The target is a UBC core domain-containing protein from sordariomyceta.

Target sequence: MTKHLQRRLLRDITELQQEPYPSVSLHTRDDDLRRACLVLRPEGWMPMHTTVIFVDRYPLVAPQIMMNTVVNHPNVIGSYICASVLNTFEGYTPSYTLKGIAIQMLSFFNS

Starting nanobody binder, numbered sequentially along its chain: DVQLVESGGGLVQPGGSLRLSCAASESISRIFFLAWYRQGPGEQRELVAVIIRDGITWYADSVKGRFTISRDNAKNMVYLLMSNLRPEDTAVYYCNRLRRDPWGQGTQVTVSS

A model of the two together, with the target as the first chain:
Amino acid sequence: MTKHLQRRLLRDITELQQEPYPSVSLHTRDDDLRRACLVLRPEGWMPMHTTVIFVDRYPLVAPQIMMNTVVNHPNVIGSYICASVLNTFEGYTPSYTLKGIAIQMLSFFNS
Amino acid sequence: DVQLVESGGGLVQPGGSLRLSCAASESISRIFFLAWYRQGPGEQRELVAVIIRDGITWYADSVKGRFTISRDNAKNMVYLLMSNLRPEDTAVYYCNRLRRDPWGQGTQVTVSS
Repeated sequence: MTKHLQRRLLRDITELQQEPYPSVSLHTRDDDLRRACLVLRPEGWMPMHTTVIFVDRYPLVAPQIMMNTVVNHPNVIGSYICASVLNTFEGYTPSYTLKGIAIQMLSFFNS
Repeated sequence: DVQLVESGGGLVQPGGSLRLSCAASESISRIFFLAWYRQGPGEQRELVAVIIRDGITWYADSVKGRFTISRDNAKNMVYLLMSNLRPEDTAVYYCNRLRRDPWGQGTQVTVSS
């Protein structure tokens, strides 16, 4: 893992730790910088536990975010979340931080 | 679970320096994130500094340039070197693995003339 990627991940993770956003929490792993648990609490839904994987080309490529909670939503198929903010070639832009992505995902489920 | 015990706090005059220590009960070589937090009177606990296993650091804007986090894996120690201390740095300081329960007792730092 490059030092540039490590610095970006550290900045994304510390942003959420330093400036918590309502209905979003992030839980890191001891042994893996590239994986985290992102918990989303959109209004009207049970808490949603997701796994975030920062792929090698992050932030040029969107992180993989997989749903671990059973969610009855037309755009959630098992662990797959069909949202434009998670699609590198659609709504995702490298300027999003993890916090920015999480906020967009809350809006996605609140709509 | 890794137990982290903070020490080295005390009373210091504005502009002074202090080094906080954090002793781990187990090897920290596998622990990727190590951090210092602080909690002032009537405030929520805030993240102050982070060091990852590879030595890359992050600092809150309020302490950047004045505080230095370091880790010594051979001694199972994490340090926070605080210099040019200000009254607003007065807080209980905690060492943690990035907001994980349980928390230690912390160590009190008081900056007062």

Every structure and effect described here comes from computational prediction, and none is measured.

Is the effect of the binder substitution p.Trp58Ser on affinity positive, negative, or null?

Prediction: Negative. In the binder's CDR2 loop, Trp58 lies against the target's helical residues Leu10, Thr14 and Gln18. Serine reaches only Leu10. Binder Leu47 picks up contacts with target Gln17 and Gln18, but these apparently cannot replace the broad ring. The starting sequence remains the working design.

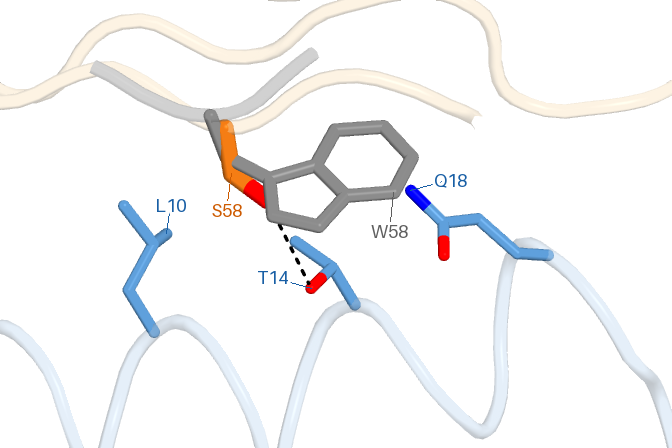
Close-up of p.Trp58Ser, with the old side chain in gray, the new one in orange, and target Leu10, Thr14 and Gln18 in blue. Only one of the repeated predictions is pictured each time, with dashes for its possible hydrogen bonds; the text follows the consensus of the predictions, so the two can differ.

If we swap in p.Ile52His, does the binder hold onto the target any differently?

Prediction: Yes, it loses much of its hold. Ile52, in CDR2, rests against target Gln6 and Leu10. The mutant cannot be placed reliably on the target, so there are no new contacts to interpret. A bulky, polar ring may fit poorly this close to the helix.

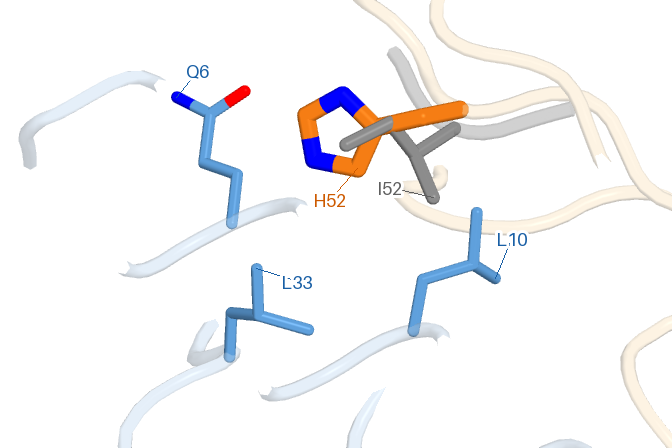
The p.Ile52His substitution with target Gln6, Leu10 and Leu33.

Is p.Leu98Asn enhancing, neutral, or detrimental to interface affinity?

Prediction: Strongly detrimental. Leu98, in the binder's CDR3, touches target Gln17. With asparagine, no dependable bound arrangement emerges. The two side chains are similar in size, which suggests that the loss of nonpolar character is the problem.

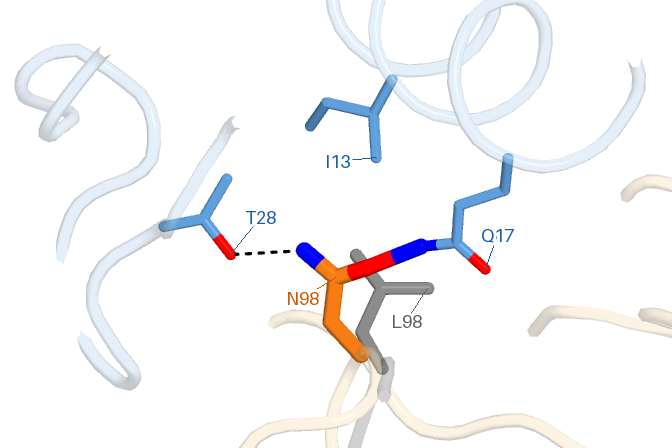
The p.Leu98Asn substitution with target Ile13, Gln17 and Thr28.

Is binding to the target lower or higher after p.Leu98Lys?

Prediction: Much lower. The leucine beside target Gln17 gives way to a long, charged side chain, and the binder's placement again becomes uncertain. Together with the asparagine result, this points to a preference for a hydrophobic residue here.

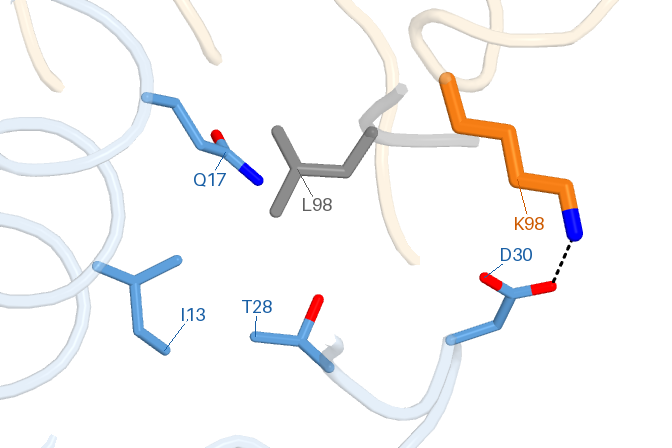
The p.Leu98Lys substitution with target Ile13, Gln17, Thr28 and Asp30.

Could p.Arg97Trp give the binder a tighter hold on the target?

Prediction: No, a looser hold. Arg97 in CDR3 forms a salt bridge with Asp30 in a target loop. Tryptophan merely leans on that aspartate, and binder Phe33 loses touch with target Thr28. A large, mostly nonpolar ring is probably a poor partner for the carboxylate.

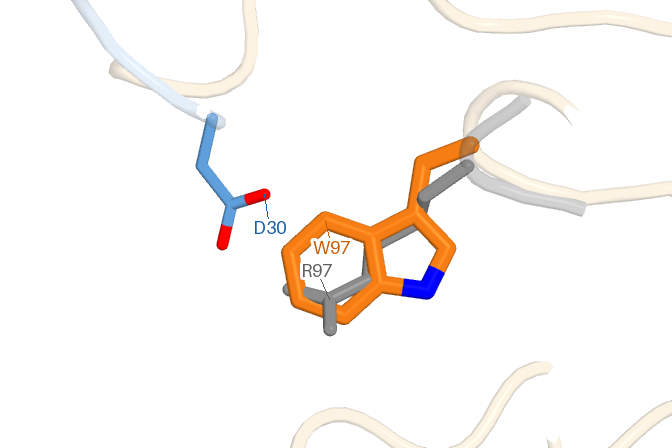
The p.Arg97Trp substitution with target Asp30.

After p.Trp58Asn, does binding to the target go down?

Prediction: No, it stays about level. Asparagine keeps the contact with target Leu10, gives up Gln18, and forms a hydrogen bond to Thr14 in place of packing. Binder Phe33 and Asp54 also lose packing against target Ile13 and Gln6, respectively. The new bond, which serine lacks, may offset these losses. The working design keeps Trp58.

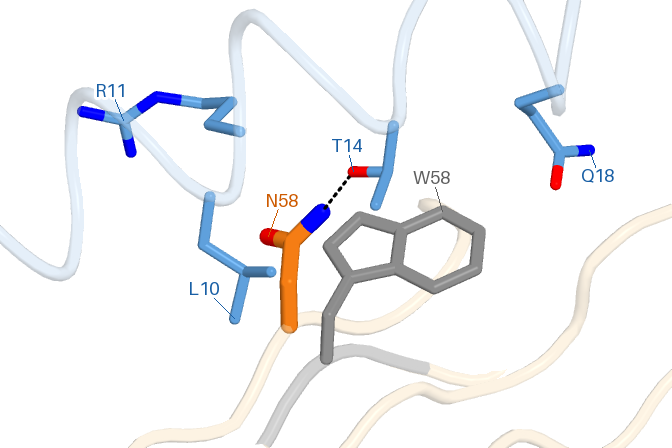
The p.Trp58Asn substitution with target Leu10, Arg11, Thr14 and Gln18.

Is the combined effect of p.Phe33Leu and p.Val50Pro on affinity positive, negative, or null?

Prediction: Negative. Phe33 in CDR1 nestles among target Leu10, Ile13, Thr28 and Leu33, whereas leucine only grazes Leu10, Asp30 and Leu33. In CDR2, proline retains valine's contacts with target Leu10 and Thr14, while several neighboring contacts shift. Losing the ring that spans helix and loop is a plausible cause, but proline also constrains the backbone, and the two effects cannot be separated.

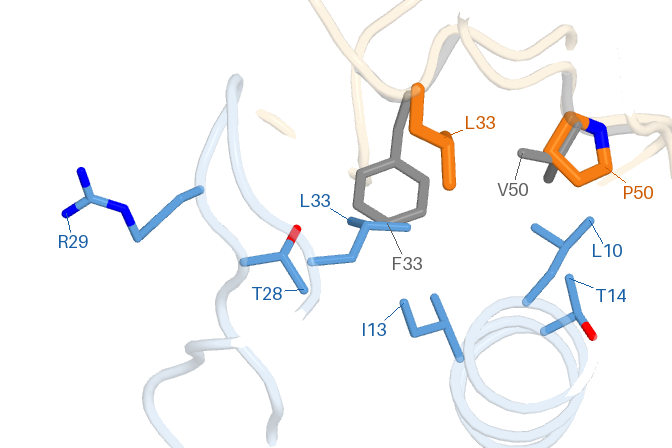
The p.Phe33Leu and p.Val50Pro substitutions with target Leu10, Ile13, Thr14, Thr28, Arg29 and Leu33.

If we swap in p.Ile52Thr, does the binder's hold on the target change?

Prediction: Yes, it holds on better. Threonine preserves the packing against target Leu10 and turns the contact with Gln6 into a hydrogen bond. Its compact, branched shape offers both a methyl and a hydroxyl, which seems to suit this half-polar site. Elsewhere, binder Ile31, Phe32 and Leu47 gain contacts, while Phe33, Trp58 and Leu98 give some up. This mutant becomes the working design.

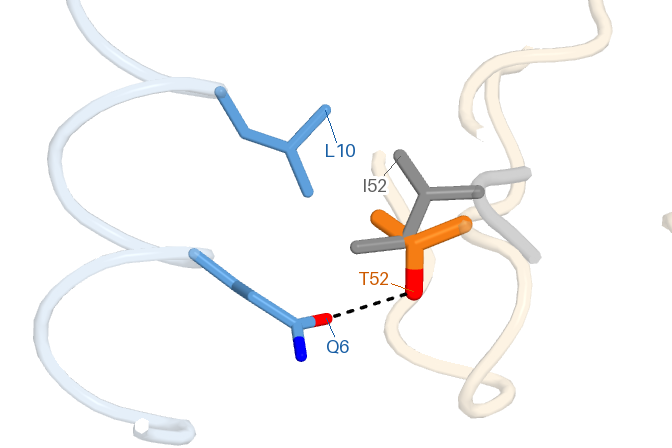
The p.Ile52Thr substitution with target Gln6 and Leu10.

How would you classify the effect of p.Arg97Ser on affinity: enhancing, neutral, or detrimental?

Prediction: Enhancing. Serine replaces arginine's packing and salt bridge to target Asp30 with a hydrogen bond. Among other shifts, binder Leu98 gains a backbone hydrogen bond to target Gln17, and binder Arg99 loses its bond to Gln17 but meets target Thr28. A small polar residue may let CDR3 settle while still satisfying the aspartate. The working design now carries Thr52 and Ser97.

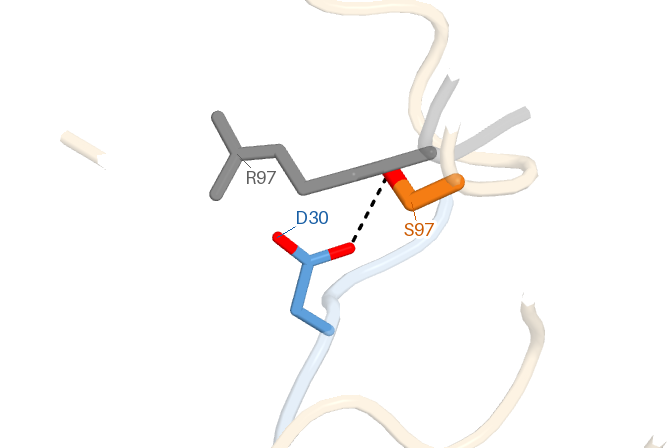
The p.Arg97Ser substitution with target Asp30.

Is binding lower or higher after p.Thr52Leu?

Prediction: Much lower. Leucine touches target Gln6 and Leu10 but cannot make threonine's hydrogen bond to Gln6. The original isoleucine lacks that bond too, so shape may also matter: leucine branches farther from the backbone and, like histidine, could put bulk where there is little room.

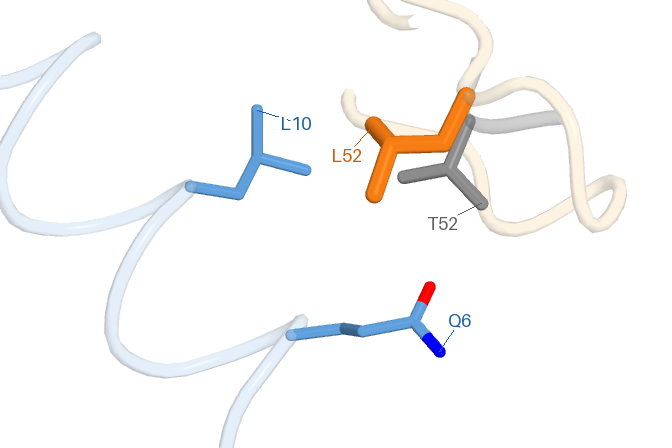
The p.Thr52Leu substitution with target Gln6 and Leu10.

Could p.Phe32Asn together with p.Thr52Asp tighten the binder's hold?

Prediction: No, the hold loosens. In CDR1, Asn32 keeps phenylalanine's backbone hydrogen bond with target Asp30 and its contact with Leu33. It adds a bond to the Asp30 backbone but no longer reaches target Gln6. Binder Asp52 still bonds to Gln6 yet leaves target Leu10, and binder Asp54 and Ile56 lose packing against Gln6. Reduced packing may explain the result, though neither substitution can be singled out.

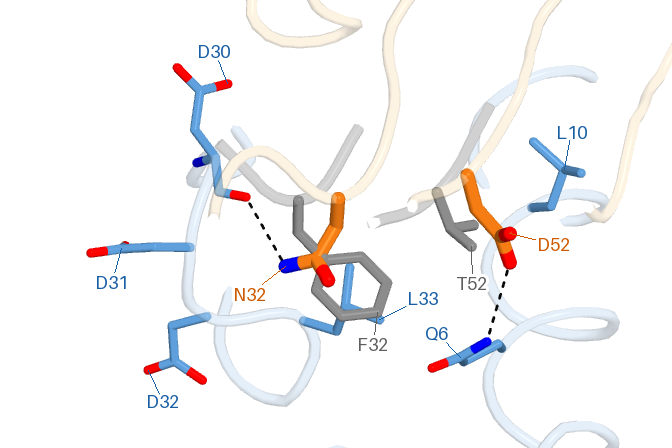
The p.Phe32Asn and p.Thr52Asp substitutions with target Gln6, Leu10, Asp30, Asp31, Asp32 and Leu33.

With both p.Ile31Phe and p.Phe32Leu in place, does binding go down?

Prediction: Yes, it goes down. Phe31 in CDR1 lies against target Asp30, as isoleucine does. Binder Leu32 keeps the backbone bond to Asp30 and the contact with target Leu33, but exchanges target Gln6 for Met1. The larger residue at position 31 finds no new partner, although this pair alone cannot show which change is costly.

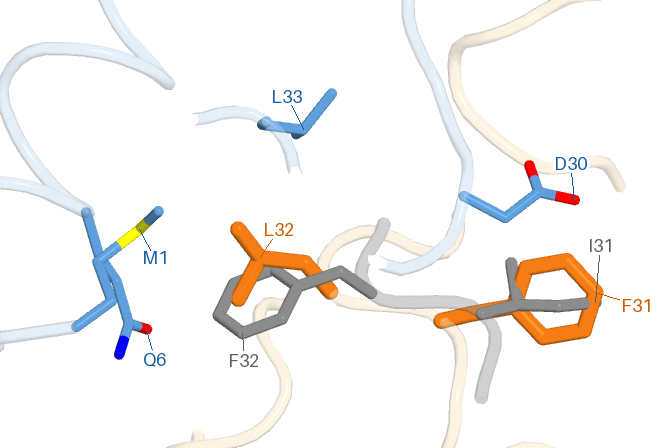
The p.Ile31Phe and p.Phe32Leu substitutions with target Met1, Gln6, Asp30 and Leu33.

Is the effect of p.Leu98Val on affinity positive, negative, or null?

Prediction: Essentially null. Like leucine in the working design, valine sits against target Ile13 and makes a backbone hydrogen bond to Gln17. Added contacts from binder Trp58 and Arg99 bring no clear benefit. This tolerance supports the inference that position 98 needs a hydrophobic side chain more than one exact shape. Leu98 stays.

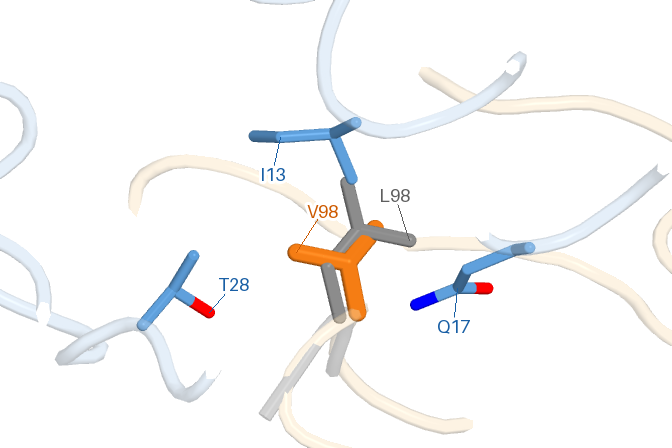
The p.Leu98Val substitution with target Ile13, Gln17 and Thr28.

If we swap in p.Asp54Glu and p.Arg99Ser, does the binder hold on any differently?

Prediction: Yes, it loses hold. Glu54 in CDR2 reproduces aspartate's packing and hydrogen bond with target Gln6. In CDR3, Ser99 trades arginine's salt bridge to target Asp30 for hydrogen bonds, keeps Thr28 and touches Arg29. Binder Arg30 gains a salt bridge with target Asp31. Losing the positive charge beside Asp30 may be the cost, but the longer glutamate could also contribute.

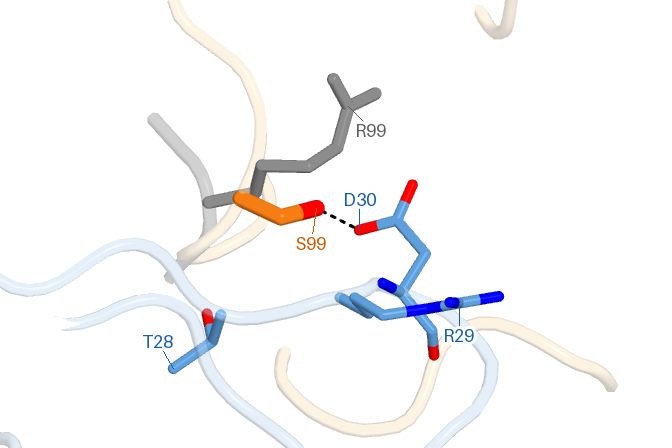
The p.Arg99Ser substitution with target Thr28, Arg29 and Asp30.

Would you class p.Arg100Ser as enhancing, neutral, or detrimental to affinity?

Prediction: Strongly detrimental. Arg100 in CDR3 rests against target Gln17, whereas serine finds no lasting contact. Hydrogen bonds also disappear elsewhere, from binder Phe32 and Ser97 to target Asp30 and from binder Leu98 to Gln17. The long arginine appears to help position the binding loops, doing more than its own contact suggests.

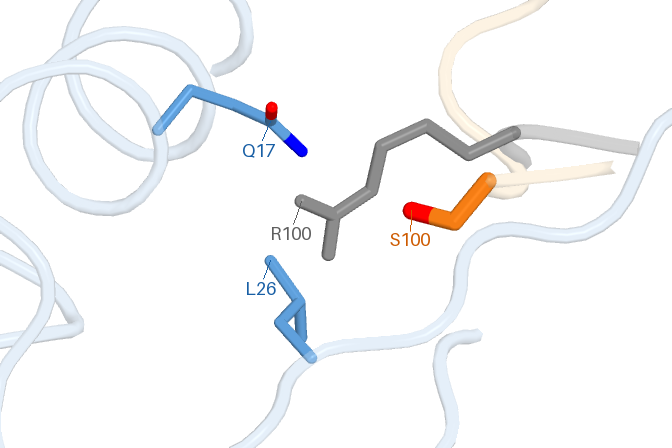
The p.Arg100Ser substitution with target Gln17 and Leu26.

Does p.Trp58Arg leave binding lower or higher?

Prediction: Much lower. Arginine keeps target Leu10 and hydrogen bonds to Thr14, but leaves Gln18 and comes up against Arg11. Binder Arg99 also loses its salt bridge with target Asp30 and its contact with Thr28. Since neutral asparagine bonds to Thr14 without a penalty in the starting design, repulsion from target Arg11 is a reasonable suspect.

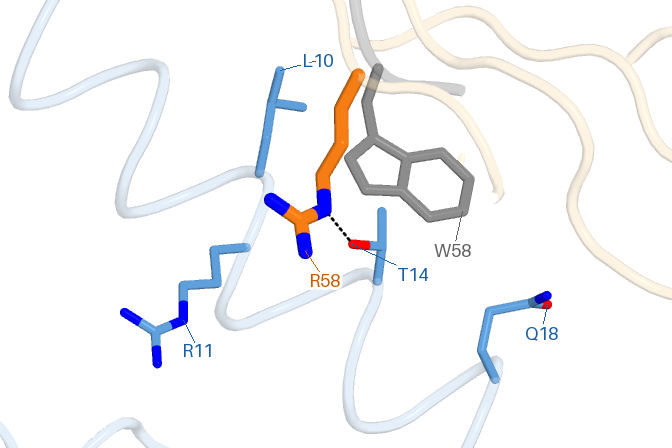
The p.Trp58Arg substitution with target Leu10, Arg11, Thr14 and Gln18.

Could p.Phe32Leu on its own give the binder a tighter hold?

Prediction: No, a looser one. Leucine still touches target Leu33 but loses Gln6 and the backbone bond with Asp30, while binder Phe33 gains target Leu9. This substitution could therefore account for the setback seen when it is paired with p.Ile31Phe. The backbone bond survives in that pair, so its loss cannot be the whole explanation, and a flat ring may simply fit better.

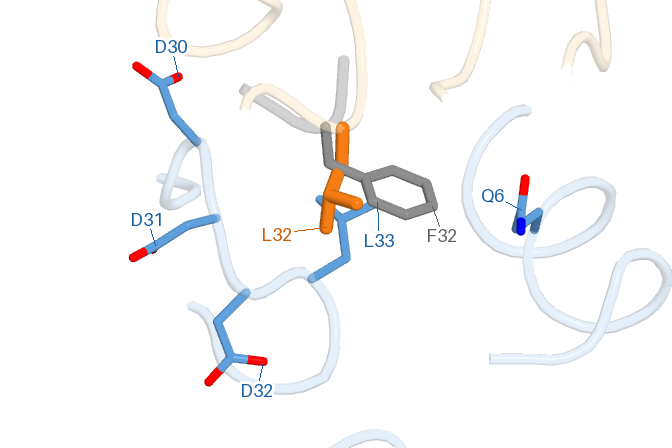
The p.Phe32Leu substitution with target Gln6, Asp30, Asp31, Asp32 and Leu33.

Does binding to the target drop after p.Asp54Val?

Prediction: Yes, it drops sharply. Binder Asp54 lies against target Gln6 and hydrogen bonds to it, while valine only brushes it. Binder Arg99 also slips away from target Thr28. Valine's side chain cannot accept a hydrogen bond from the glutamine amide, which probably accounts for much of the loss.

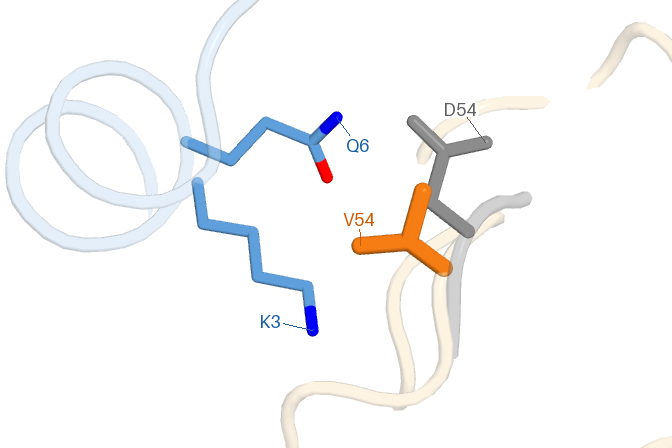
The p.Asp54Val substitution with target Lys3 and Gln6.

Is the joint effect of p.Phe32His and p.Asp101Gly on affinity positive, negative, or null?

Prediction: Positive. His32 retains a flat ring, the backbone bond with target Asp30 and the contact with Leu33, and it touches target Asp31 instead of Gln6. In CDR3, Asp101 places a negative charge close to target Asp30, and glycine removes it without making a stable contact of its own. Both a polar ring beside the acidic loop and reduced repulsion could help, but neither substitution is tested alone. Both enter the working design.

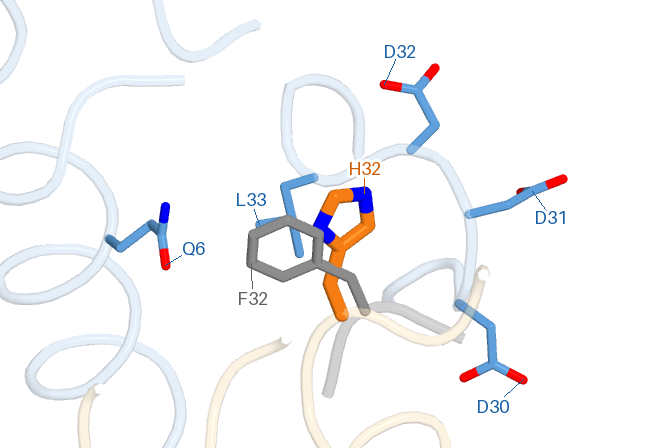
The p.Phe32His substitution with target Gln6, Asp30, Asp31, Asp32 and Leu33.

The best design overall carries p.Phe32His, p.Ile52Thr, p.Arg97Ser and p.Asp101Gly. It is predicted to bind far better than the starting nanobody, and its interface is modelled with confidence.

Final sequence: DVQLVESGGGLVQPGGSLRLSCAASESISRIHFLAWYRQGPGEQRELVAVITRDGITWYADSVKGRFTISRDNAKNMVYLLMSNLRPEDTAVYYCNSLRRGPWGQGTQVTVSS

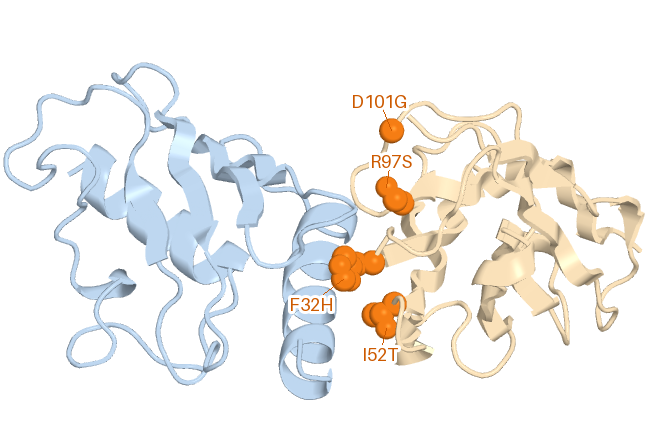
The whole final complex, with the target in pale blue, the binder in pale orange, and side chains that differ from the start as orange spheres.

Along the target's helix, the predictions favor nonpolar cover for Leu10, Ile13 and Thr14, supplied by binder Phe33, Leu47, Val50, Trp58 and Leu98. Valine is tolerated at binder position 98 and asparagine at 58. The target's glutamines are best met with hydrogen bonds: Gln6 by binder Thr52 and Asp54, and Gln17 by binder Tyr37 and the Leu98 backbone, with the long Arg100 alongside.

At the target's acidic loop, they favor polar and positive partners. Target Asp30 takes a small hydrogen bond donor at binder position 97, an arginine at 99 and a backbone bond from 32, while target Asp31 pairs with binder Arg30. Histidine at binder position 32 and glycine at 101 are favored as a pair.

In the binder, the predictions argue against histidine or leucine at 52, valine at 54, serine or arginine at 58, leucine at 32, tryptophan at 97, polar or charged residues at 98, and shortening Arg100 to serine.